# Fitting an antibody to the charged helices of an RNA-binding protein

A surface that mixes exposed hydrocarbon with charges of both signs poses an awkward problem. A binder has to cover the greasy parts without burying a charge that has no partner. The target here, an RNA-binding protein from Candidatus Desantisbacteria (possibly just one domain), offered such a surface across its helices and nearby loops. Every structure and every shift in binding described below was computed, not measured.

Target sequence: MARREPEKIGDILKRVVRNLGIDARMREQTLFSIWNEVVGNKIAGHARPSHIRRGRLTVLVENSGYIQEYSFLKKELQRKLNAILDKAIIKEIVFRVG

Starting antibody Fv: VH: EVKLDETGGGLVQPGRPMKLSCVASGFKLKFARMNWVRQSPEKGLEWVAQITNFVLGFETYYSDSVKGRFTISRDDSKSSVYLQMNNLRAEDMGIYYCTSIFISVKYWGQGTLVTVSA VL: DVVMTQTPLSLPVSLGDQASISCRSSQSLVDSLGENYLHWYLQKPGQSPKLLIYKASNRASGVPDRFSGSGSGTDFTLKISRVEAEDLGVYFCSQDFEPPYTFGGGTKLEIK

Computed backbone of the complex, before any changes:
């Protein structure tokens, strides 16, 4: 699968033909490169994305206290990230210490 | 406070061009999808065009009624969105709103009137 | 294209009444995560539309509790529990599930 791209910028990657698996991977890499701007400095200071696999975004946090604190924000973060990606790519967020 | 300010409307003859501008403030335009929506007594509210955000590659989409004649663009360094309207027709007449989708929130400007008259 | 059908077209009320406005879409507006891409706006005379409810049931910031939205898939309802003078105007539903994005024809809420 490869449901769904490198160069995320502009039209040099014709997304209309590749919105499947290759395009999804490009959006993942783009999202991770701008993580701090998307989630804000407070969250980004204690949490960083690791990977998305089968719709599960794994986010690494500094300690287990942040797992509890950020659990209340899972749905909000999922909605925010999917809205920016304009697609329901993230189906679940999992926090781990790392 | 979020603010969207449209300018550039006015009276134009059929077949002539016009360019609308929208200046945005109070949110990170970079992550917003931006639209033009028009309103007329005959057709009500009608979506015209969208330009997507930085993450999605600034792709553009158009309603069938304007495709090939209108071009949406943005210049994030000026916090601005534009609608270039070529070969204007009577059915293009109406109030044009700049709208934004920032995350789940939808903002609308106050609109700029486009009148198409011989 | 997704067709959005609002009823009624005109809704005369007395202040303090409950009001109910229906929006039906020709196609389902729910995504794989259960989110409905149906939104409600109020346009007061001389103003641009303003967001009331997003994703079927979530009140926008600053919108009073007397407004509530419900429904899923193709059938959606906006309710106003006690109409006030500031609520008068034209209500629109809209979808942004699939381009072209489309709007209902509007429901005018007005005094009897």
């Amino acid at each position: 699968m490869a449901r769904r791209e490198p160069e995320k910028i502009g039209d040099i990657l014709k997304r209309v033909v590749r919105n499947l698996g290759i395009d999804a991977r490009m959006r993942e890499q783009t999202l991770f490169s701008i993580w701090n701007e998307v989630v804000g400095n407070k969250i980004a200071g204690h949490a960083r994305p690791s990977h998305i696999r089968r719709g599960r975004l794994t986010v690494l946090v500094e300690n287990s206290g942040y797992i509890q604190e950020y659990s209340f924000l899972k749905k909000e973060l999922q909605r925010k990230l999917n809205a920016i990606l304009d697609k329901a790519i993230i189906k679940e967020i999992v926090f781990r210490v790392g | 406070e979020v603010k969207l300010d449209e300018t550039g409307g006015g009276l134009v003859q059929p077949g002539r061009p016009m360019k609308l501008s929208c200046v945005a403030s109070g949110f990170k335009l970079k992550f917003a999808r931006m639209n033009w929506v028009r309103q007329s007594p005959e057709k009500g509210l009608e979506w015209v065009a969208q330009i997507t955000n930085f993450v999605l590659g600034f792709e553009t989409y158009y309603s069938d009624s304007v495709k090939g004649r209108f071009t949406i663009s943005r210049d994030d360094s000026k916090s601005s969105v534009y609608l270039q309207m070529n070969n204007l027709r009577a059915e293009d007449m109406g109030i044009y709103y700049c709208t934004s989708i920032f995350i789940s929130v939808k903002y609308w400007g106050q609109g700029t009137l486009v009148t198409v008259s011989a | 294209d997704v067709v959005m059908t609002q009823t009624p077209l005109s809704l005369p009320v007395s202040l303090g009444d409950q009001a109910s406005i229906s929006c039906r879409s020709s196609q389902s507006l729910v995504d794989s995560l259960g989110e409905n891409y149906l939104h409600w706006y109020l346009q007061k005379p001389g103003q641009s539309p303003k967001l009331l409810i997003y994703k079927a049931s979530n009140r926008a910031s600053g919108v009073p509790d007397r407004f509530s939205g419900s429904g899923s898939g193709t059938d959606f309802t906006l309710k106003i529990s006690r109409v006030e003078a500031e609520d008068l105007g034209v209500y629109f539903c809209s979808q942004d599930f699939e381009p072209p994005y489309t709007f209902g024809g509007g429901t005018k809420l007005e005094i009897k």

Numbering is sequential along each chain. Binder residues are labelled heavy-chain or light-chain, and all others belong to the target.

In the starting model, heavy-chain F31, F54, V55 and L56 covered a largely hydrophobic stretch including I34, V38, I84 and L85. Salt bridges joined heavy-chain K30 to E37, heavy-chain R33 to D86, and light-chain E35 to R79. Each mutant was made from, and compared with, the parent sequence, meaning the best design up to that point.

## CDR-L1 and CDR-H2

Light-chain L33Y brought a large predicted loss. This CDR-L1 leucine had rested against A88 and K91 in a target loop. The tyrosine mutant could not be placed reliably, so poor fit of the larger ring was only a guess.

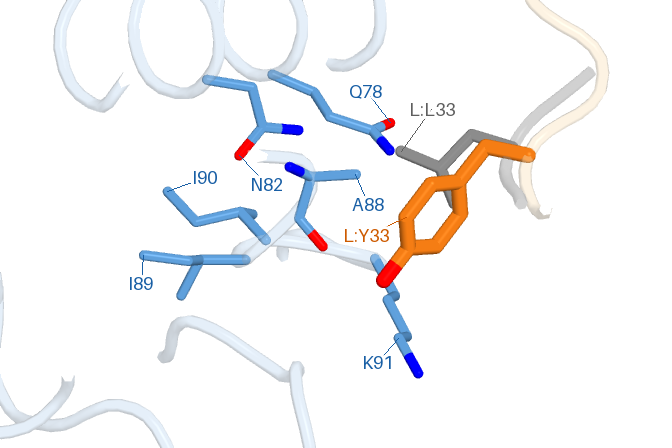
Light-chain L33Y overlaid on the parent pose near A88 and K91, with the old side chain gray, the new one orange and target residues blue. Each close-up shows one of several predicted models, with close polar atoms joined by dashes; the discussion ignores those that don't recur across predictions.

Heavy-chain N53E/F54T with light-chain E35Q also produced a large predicted loss. In CDR-H2, heavy-chain N53 had hydrogen-bonded to the I84 backbone and heavy-chain F54 had covered I34. The changes added a charge and removed a ring there, while neutralizing the light-chain partner of R79. No dependable complex emerged, and any of them could have been responsible.

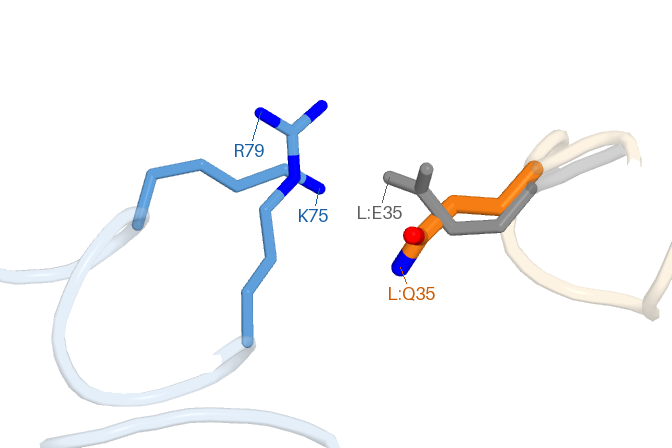
Light-chain E35Q overlaid on the parent pose beside K75 and R79.

For heavy-chain L56F, the predicted loss was large. The CDR-H2 leucine had nestled against R27, L85 and D86, whereas the mutant's placement was uncertain. Phenylalanine is also hydrophobic, so shape or bulk was the likelier problem.

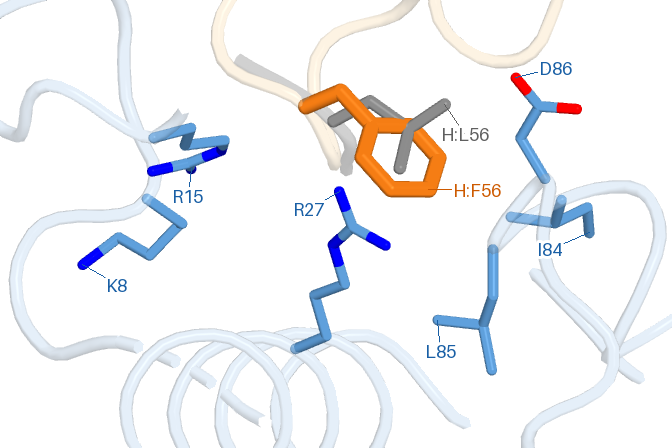
Heavy-chain L56F overlaid on the parent pose near R27, L85 and D86.

Heavy-chain F31G/L56K/G57Y led to a large predicted loss. It stripped away the CDR-H1 ring that had covered I34, E37 and V38, put a charge in place of the leucine beside L85, and enlarged a glycine with no regular contact. Lost hydrophobic cover was a plausible cause, but no trustworthy model could confirm it.

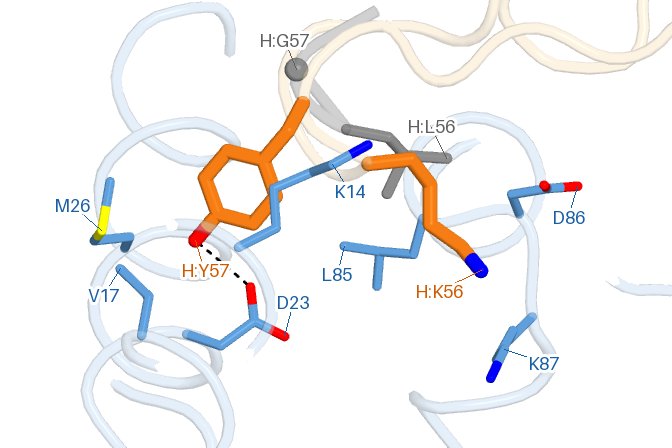
Heavy-chain L56K/G57Y with target residues including M26, L85 and D86.

## Around R79

Light-chain E35Y gave a large predicted loss, with no reliable binding geometry. Tyrosine cannot reproduce the salt bridge that this CDR-L1 glutamate had made with R79. Like the earlier glutamine, it removed a negative charge, suggesting that the arginine needed an acidic partner.

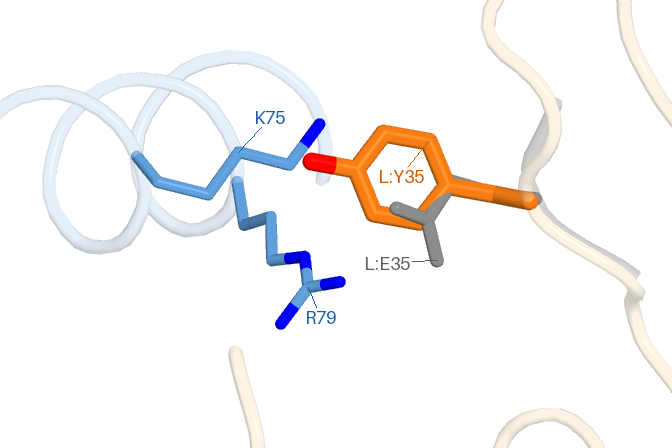
Light-chain E35Y overlaid on the parent pose beside K75 and R79.

Heavy-chain S104D gave a predicted gain. The CDR-H3 serine had made no consistent contact, but aspartate formed a salt bridge with R79, which probably helped. The antibody also shifted: heavy-chain F31 picked up S33 and I84, while heavy-chain V55 moved from I84 to I34. This mutant became the parent sequence.

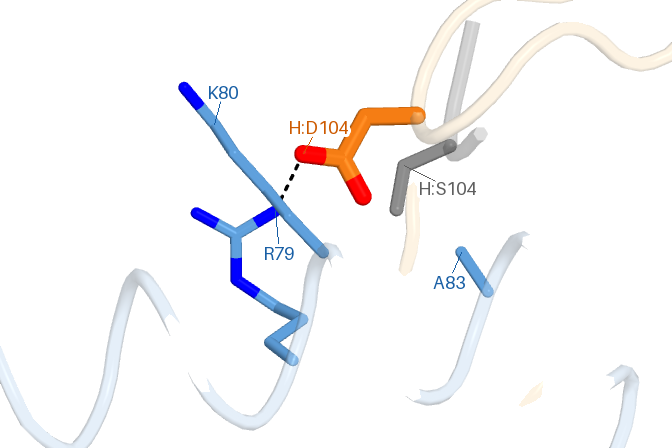
Heavy-chain S104D near R79, K80 and A83, with the old binder overlaid on the new pose.

With heavy-chain F31G/V55I/D104K came a large predicted loss and no credible complex. The changes deleted the ring over S33, I34, E37 and I84, enlarged the valine touching I34, and reversed the charge facing R79. Repulsion and lost packing were both plausible, though inseparable here.

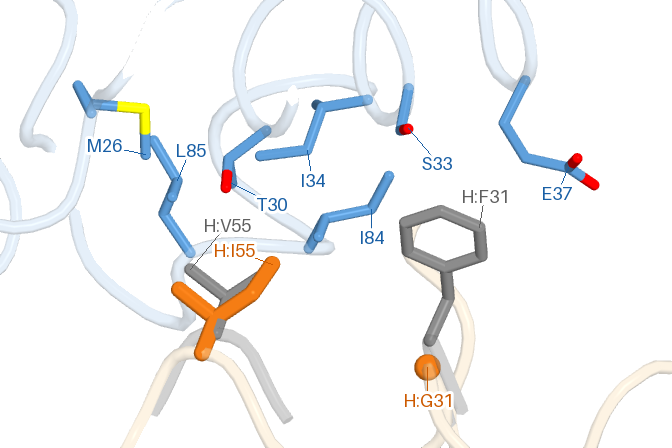
Heavy-chain F31G/V55I overlaid on the parent pose near S33, I34, E37 and I84.

## The rim and the I34 patch

Light-chain S32L left predicted binding essentially unchanged. The CDR-L1 serine had only grazed A88 and K91, and leucine found no lasting contact, so its extra hydrocarbon apparently went unused. The change was not kept.

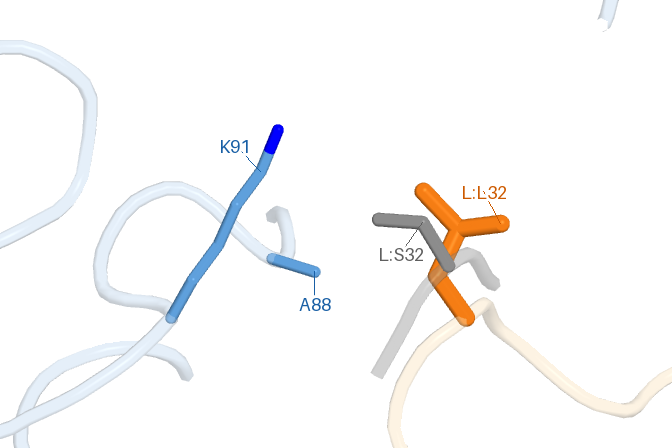
Light-chain S32L beside A88 and K91.

Heavy-chain K28P with light-chain Q27M/S32Q resulted in a predicted loss. In CDR-H1, proline still touched E37 but could not keep the lysine's salt bridge. Light-chain position 27 stayed clear of the target, and position 32 still only brushed it. Elsewhere, heavy-chain F54 lost T30 and light-chain L33 lost Q78. Leaving E37 with less polar support may have mattered, although no mutant isolated this.

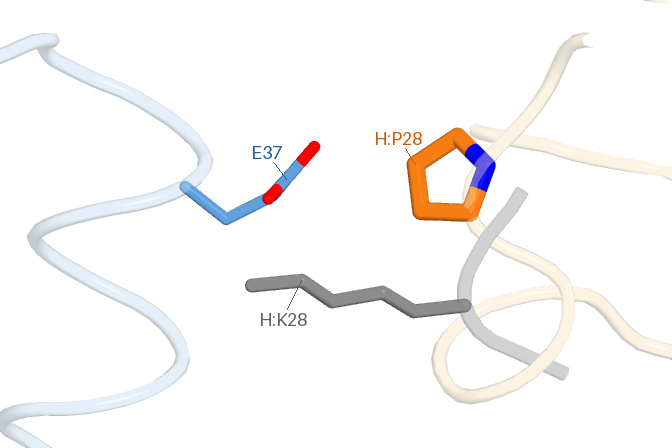
Heavy-chain K28P beside E37.

Heavy-chain F31Y caused a predicted loss. Tyrosine kept the phenylalanine's contacts with I34 and E37 but gave up S33 and I84. The pose shifted, pulling light-chain L33 off Q78 and light-chain E35 off R79. The added hydroxyl seemed hard to accommodate in this greasy patch.

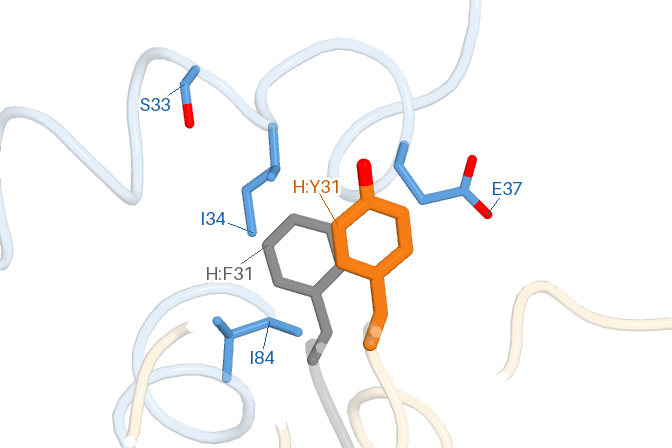
Heavy-chain F31Y among S33, I34, E37 and I84.

## The A88 loop and the L85 edge

A predicted loss followed light-chain L33F. In this parent sequence, the leucine bridged helical Q78 and loop residue A88. Phenylalanine touched A88, I90 and K91 but let go of Q78, and the extra loop contact evidently did not compensate.

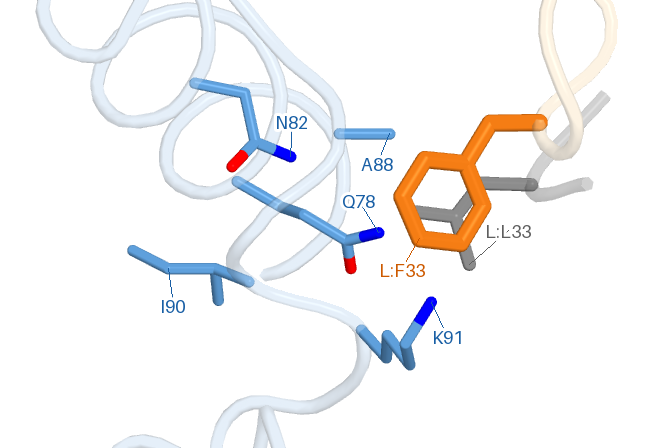
Light-chain L33F near Q78, A88, I90 and K91.

Heavy-chain F31L/I103R with light-chain L33R showed a large predicted loss. The ring over I34 became a smaller side chain, and arginines replaced both the CDR-H3 isoleucine against K80 and I84 and the leucine against Q78 and A88. Positive charge near target lysines may have been unfavorable, but the modelled complex was too uncertain to say.

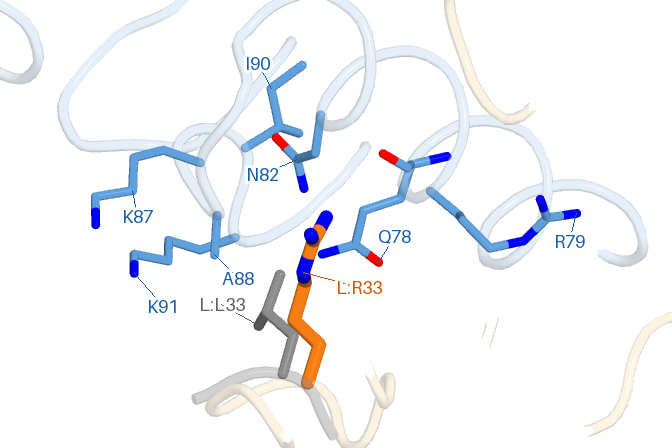
Light-chain L33R overlaid on the parent pose near Q78, R79, A88 and K91.

Light-chain L33Y, now alongside heavy-chain D104, again gave a predicted loss. Tyrosine touched A88 and K91 but, like phenylalanine, missed Q78, and light-chain E35 lost contact with R79. Together, the aromatic mutants suggested that branched leucine fitted between helix and loop better than a flat ring.

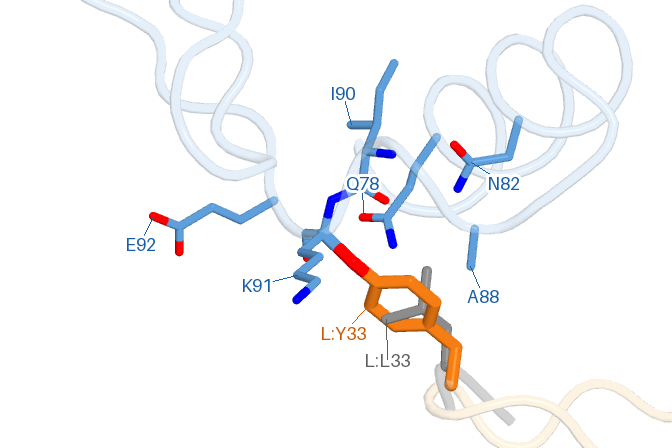
Light-chain L33Y near Q78, A88 and K91.

Repeating heavy-chain L56F on this parent sequence brought a large predicted loss. The leucine now lay against R18, I22 and L85, and the mutant again had no convincing placement. L85 was its neighbor in both poses, hinting at a spot suited to a modest, uncharged side chain.

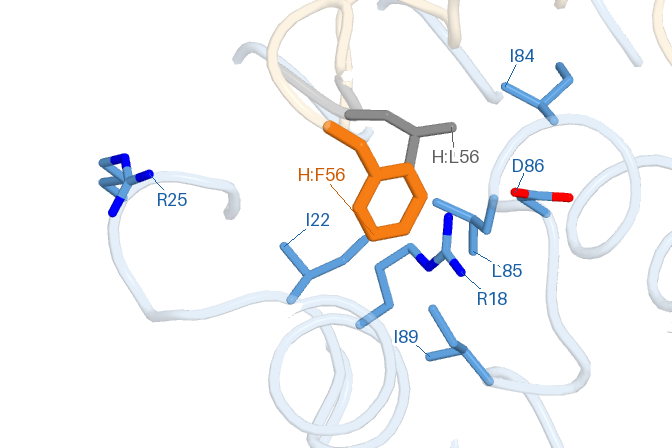
Heavy-chain L56F overlaid on the parent pose near R18, I22 and L85.

## The acidic residues E37 and D86

Heavy-chain F31Y/G57S with light-chain E98M ended in a predicted loss. The tyrosine hydrogen-bonded to E37 this time, yet again covered I34 without reaching S33 or I84. The serine lost the glycine's faint contact with R25, and the CDR-L3 position stayed away from the target. As the pose moved, heavy-chain V55 gained I84 and heavy-chain K28 lost its packing against E37. The tyrosine was the likeliest cause, having produced a predicted loss alone.

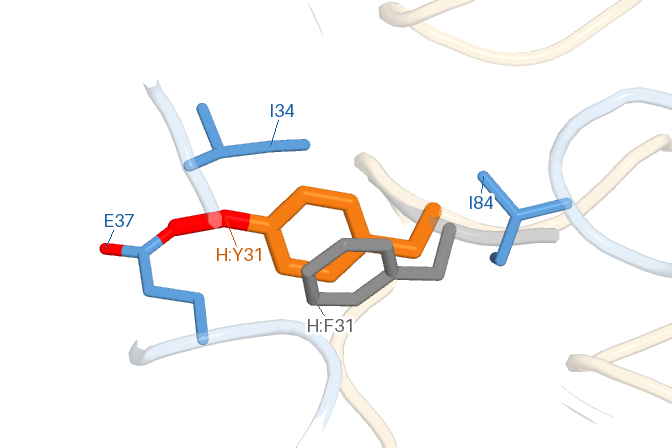
Heavy-chain F31Y near I34, E37 and I84, with the old binder overlaid on the new pose.

Heavy-chain R33G caused a large predicted loss. The CDR-H1 arginine had lain against D86 and formed a salt bridge with it. Glycine can do neither, and the mutant lacked a dependable pose. The ion pair was probably an anchor, though added backbone flexibility could also have contributed.

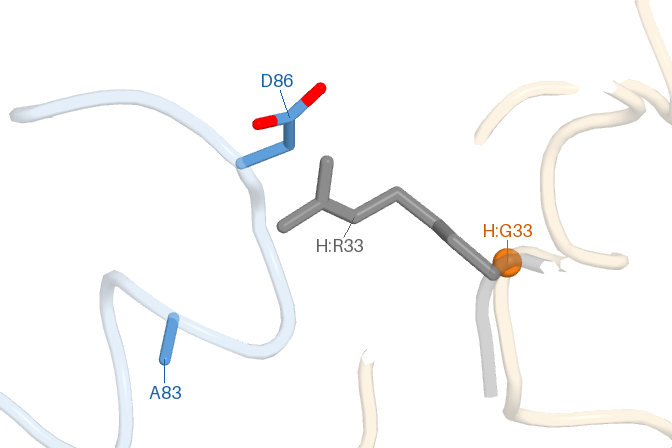
Heavy-chain R33G overlaid on the parent pose beside A83 and D86.

Heavy-chain K28T/F102Y with light-chain V30L gave a predicted gain. Threonine replaced the lysine's salt bridge to E37 with a hydrogen bond. In CDR-H3, tyrosine lay against E37 and hydrogen-bonded to it, where phenylalanine had only skimmed it. Light-chain position 30 stayed out of contact. Heavy-chain I103 gained V38 and heavy-chain D104 gained K80, while heavy-chain F54 lost T30. Hydroxyls appeared to suit the carboxylate, but no single change could be credited, and all were kept.

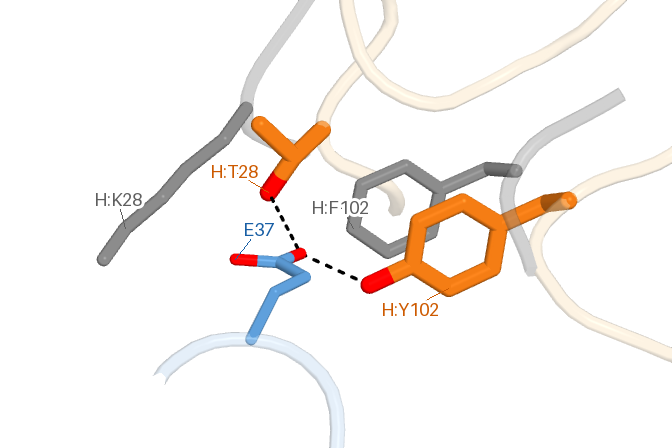
Heavy-chain K28T/F102Y around E37.

## The whole interface

The best design carried heavy-chain K28T/F102Y/S104D and light-chain V30L. It showed a large predicted gain over the start, with moderate confidence in the modelled interface.

Final sequence: VH: EVKLDETGGGLVQPGRPMKLSCVASGFTLKFARMNWVRQSPEKGLEWVAQITNFVLGFETYYSDSVKGRFTISRDDSKSSVYLQMNNLRAEDMGIYYCTSIYIDVKYWGQGTLVTVSA VL: DVVMTQTPLSLPVSLGDQASISCRSSQSLLDSLGENYLHWYLQKPGQSPKLLIYKASNRASGVPDRFSGSGSGTDFTLKISRVEAEDLGVYFCSQDFEPPYTFGGGTKLEIK

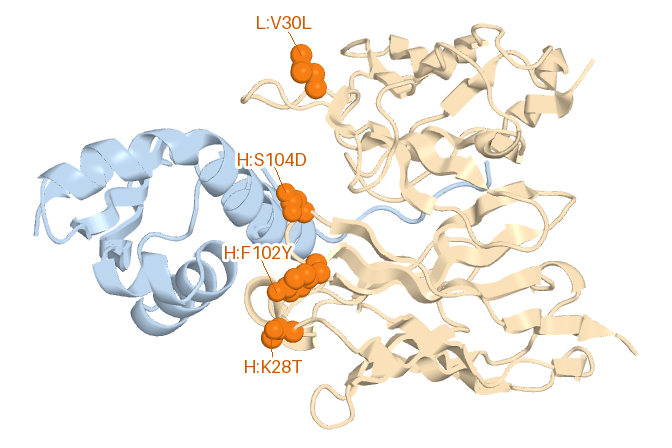
The final complex, with the target pale blue, the binder pale orange and side chains that differ from the start as orange spheres.

The predictions favored a hydrophobic center. Heavy-chain F31 spanned I34 and I84, supported by heavy-chain V55 and I103, while heavy-chain N53 hydrogen-bonded to the I84 backbone. Leucine was preferred at both flanks: heavy-chain 56 against L85, and light-chain 33 between Q78 and A88.

Around that center, they favored a partner for each key charge: heavy-chain R33 for D86, heavy-chain D104 for R79, and hydrogen-bond donors at heavy-chain 28 and 102 for E37, though those donors arrived only together. Light-chain E35 mattered in the starting pose but was not among the final model's main contacts.

They argued against rings in place of those leucines, a hydroxyl on heavy-chain F31, and removing heavy-chain R33. Less directly, they discouraged shrinking heavy-chain F31 or placing positive charge near R79 and K80.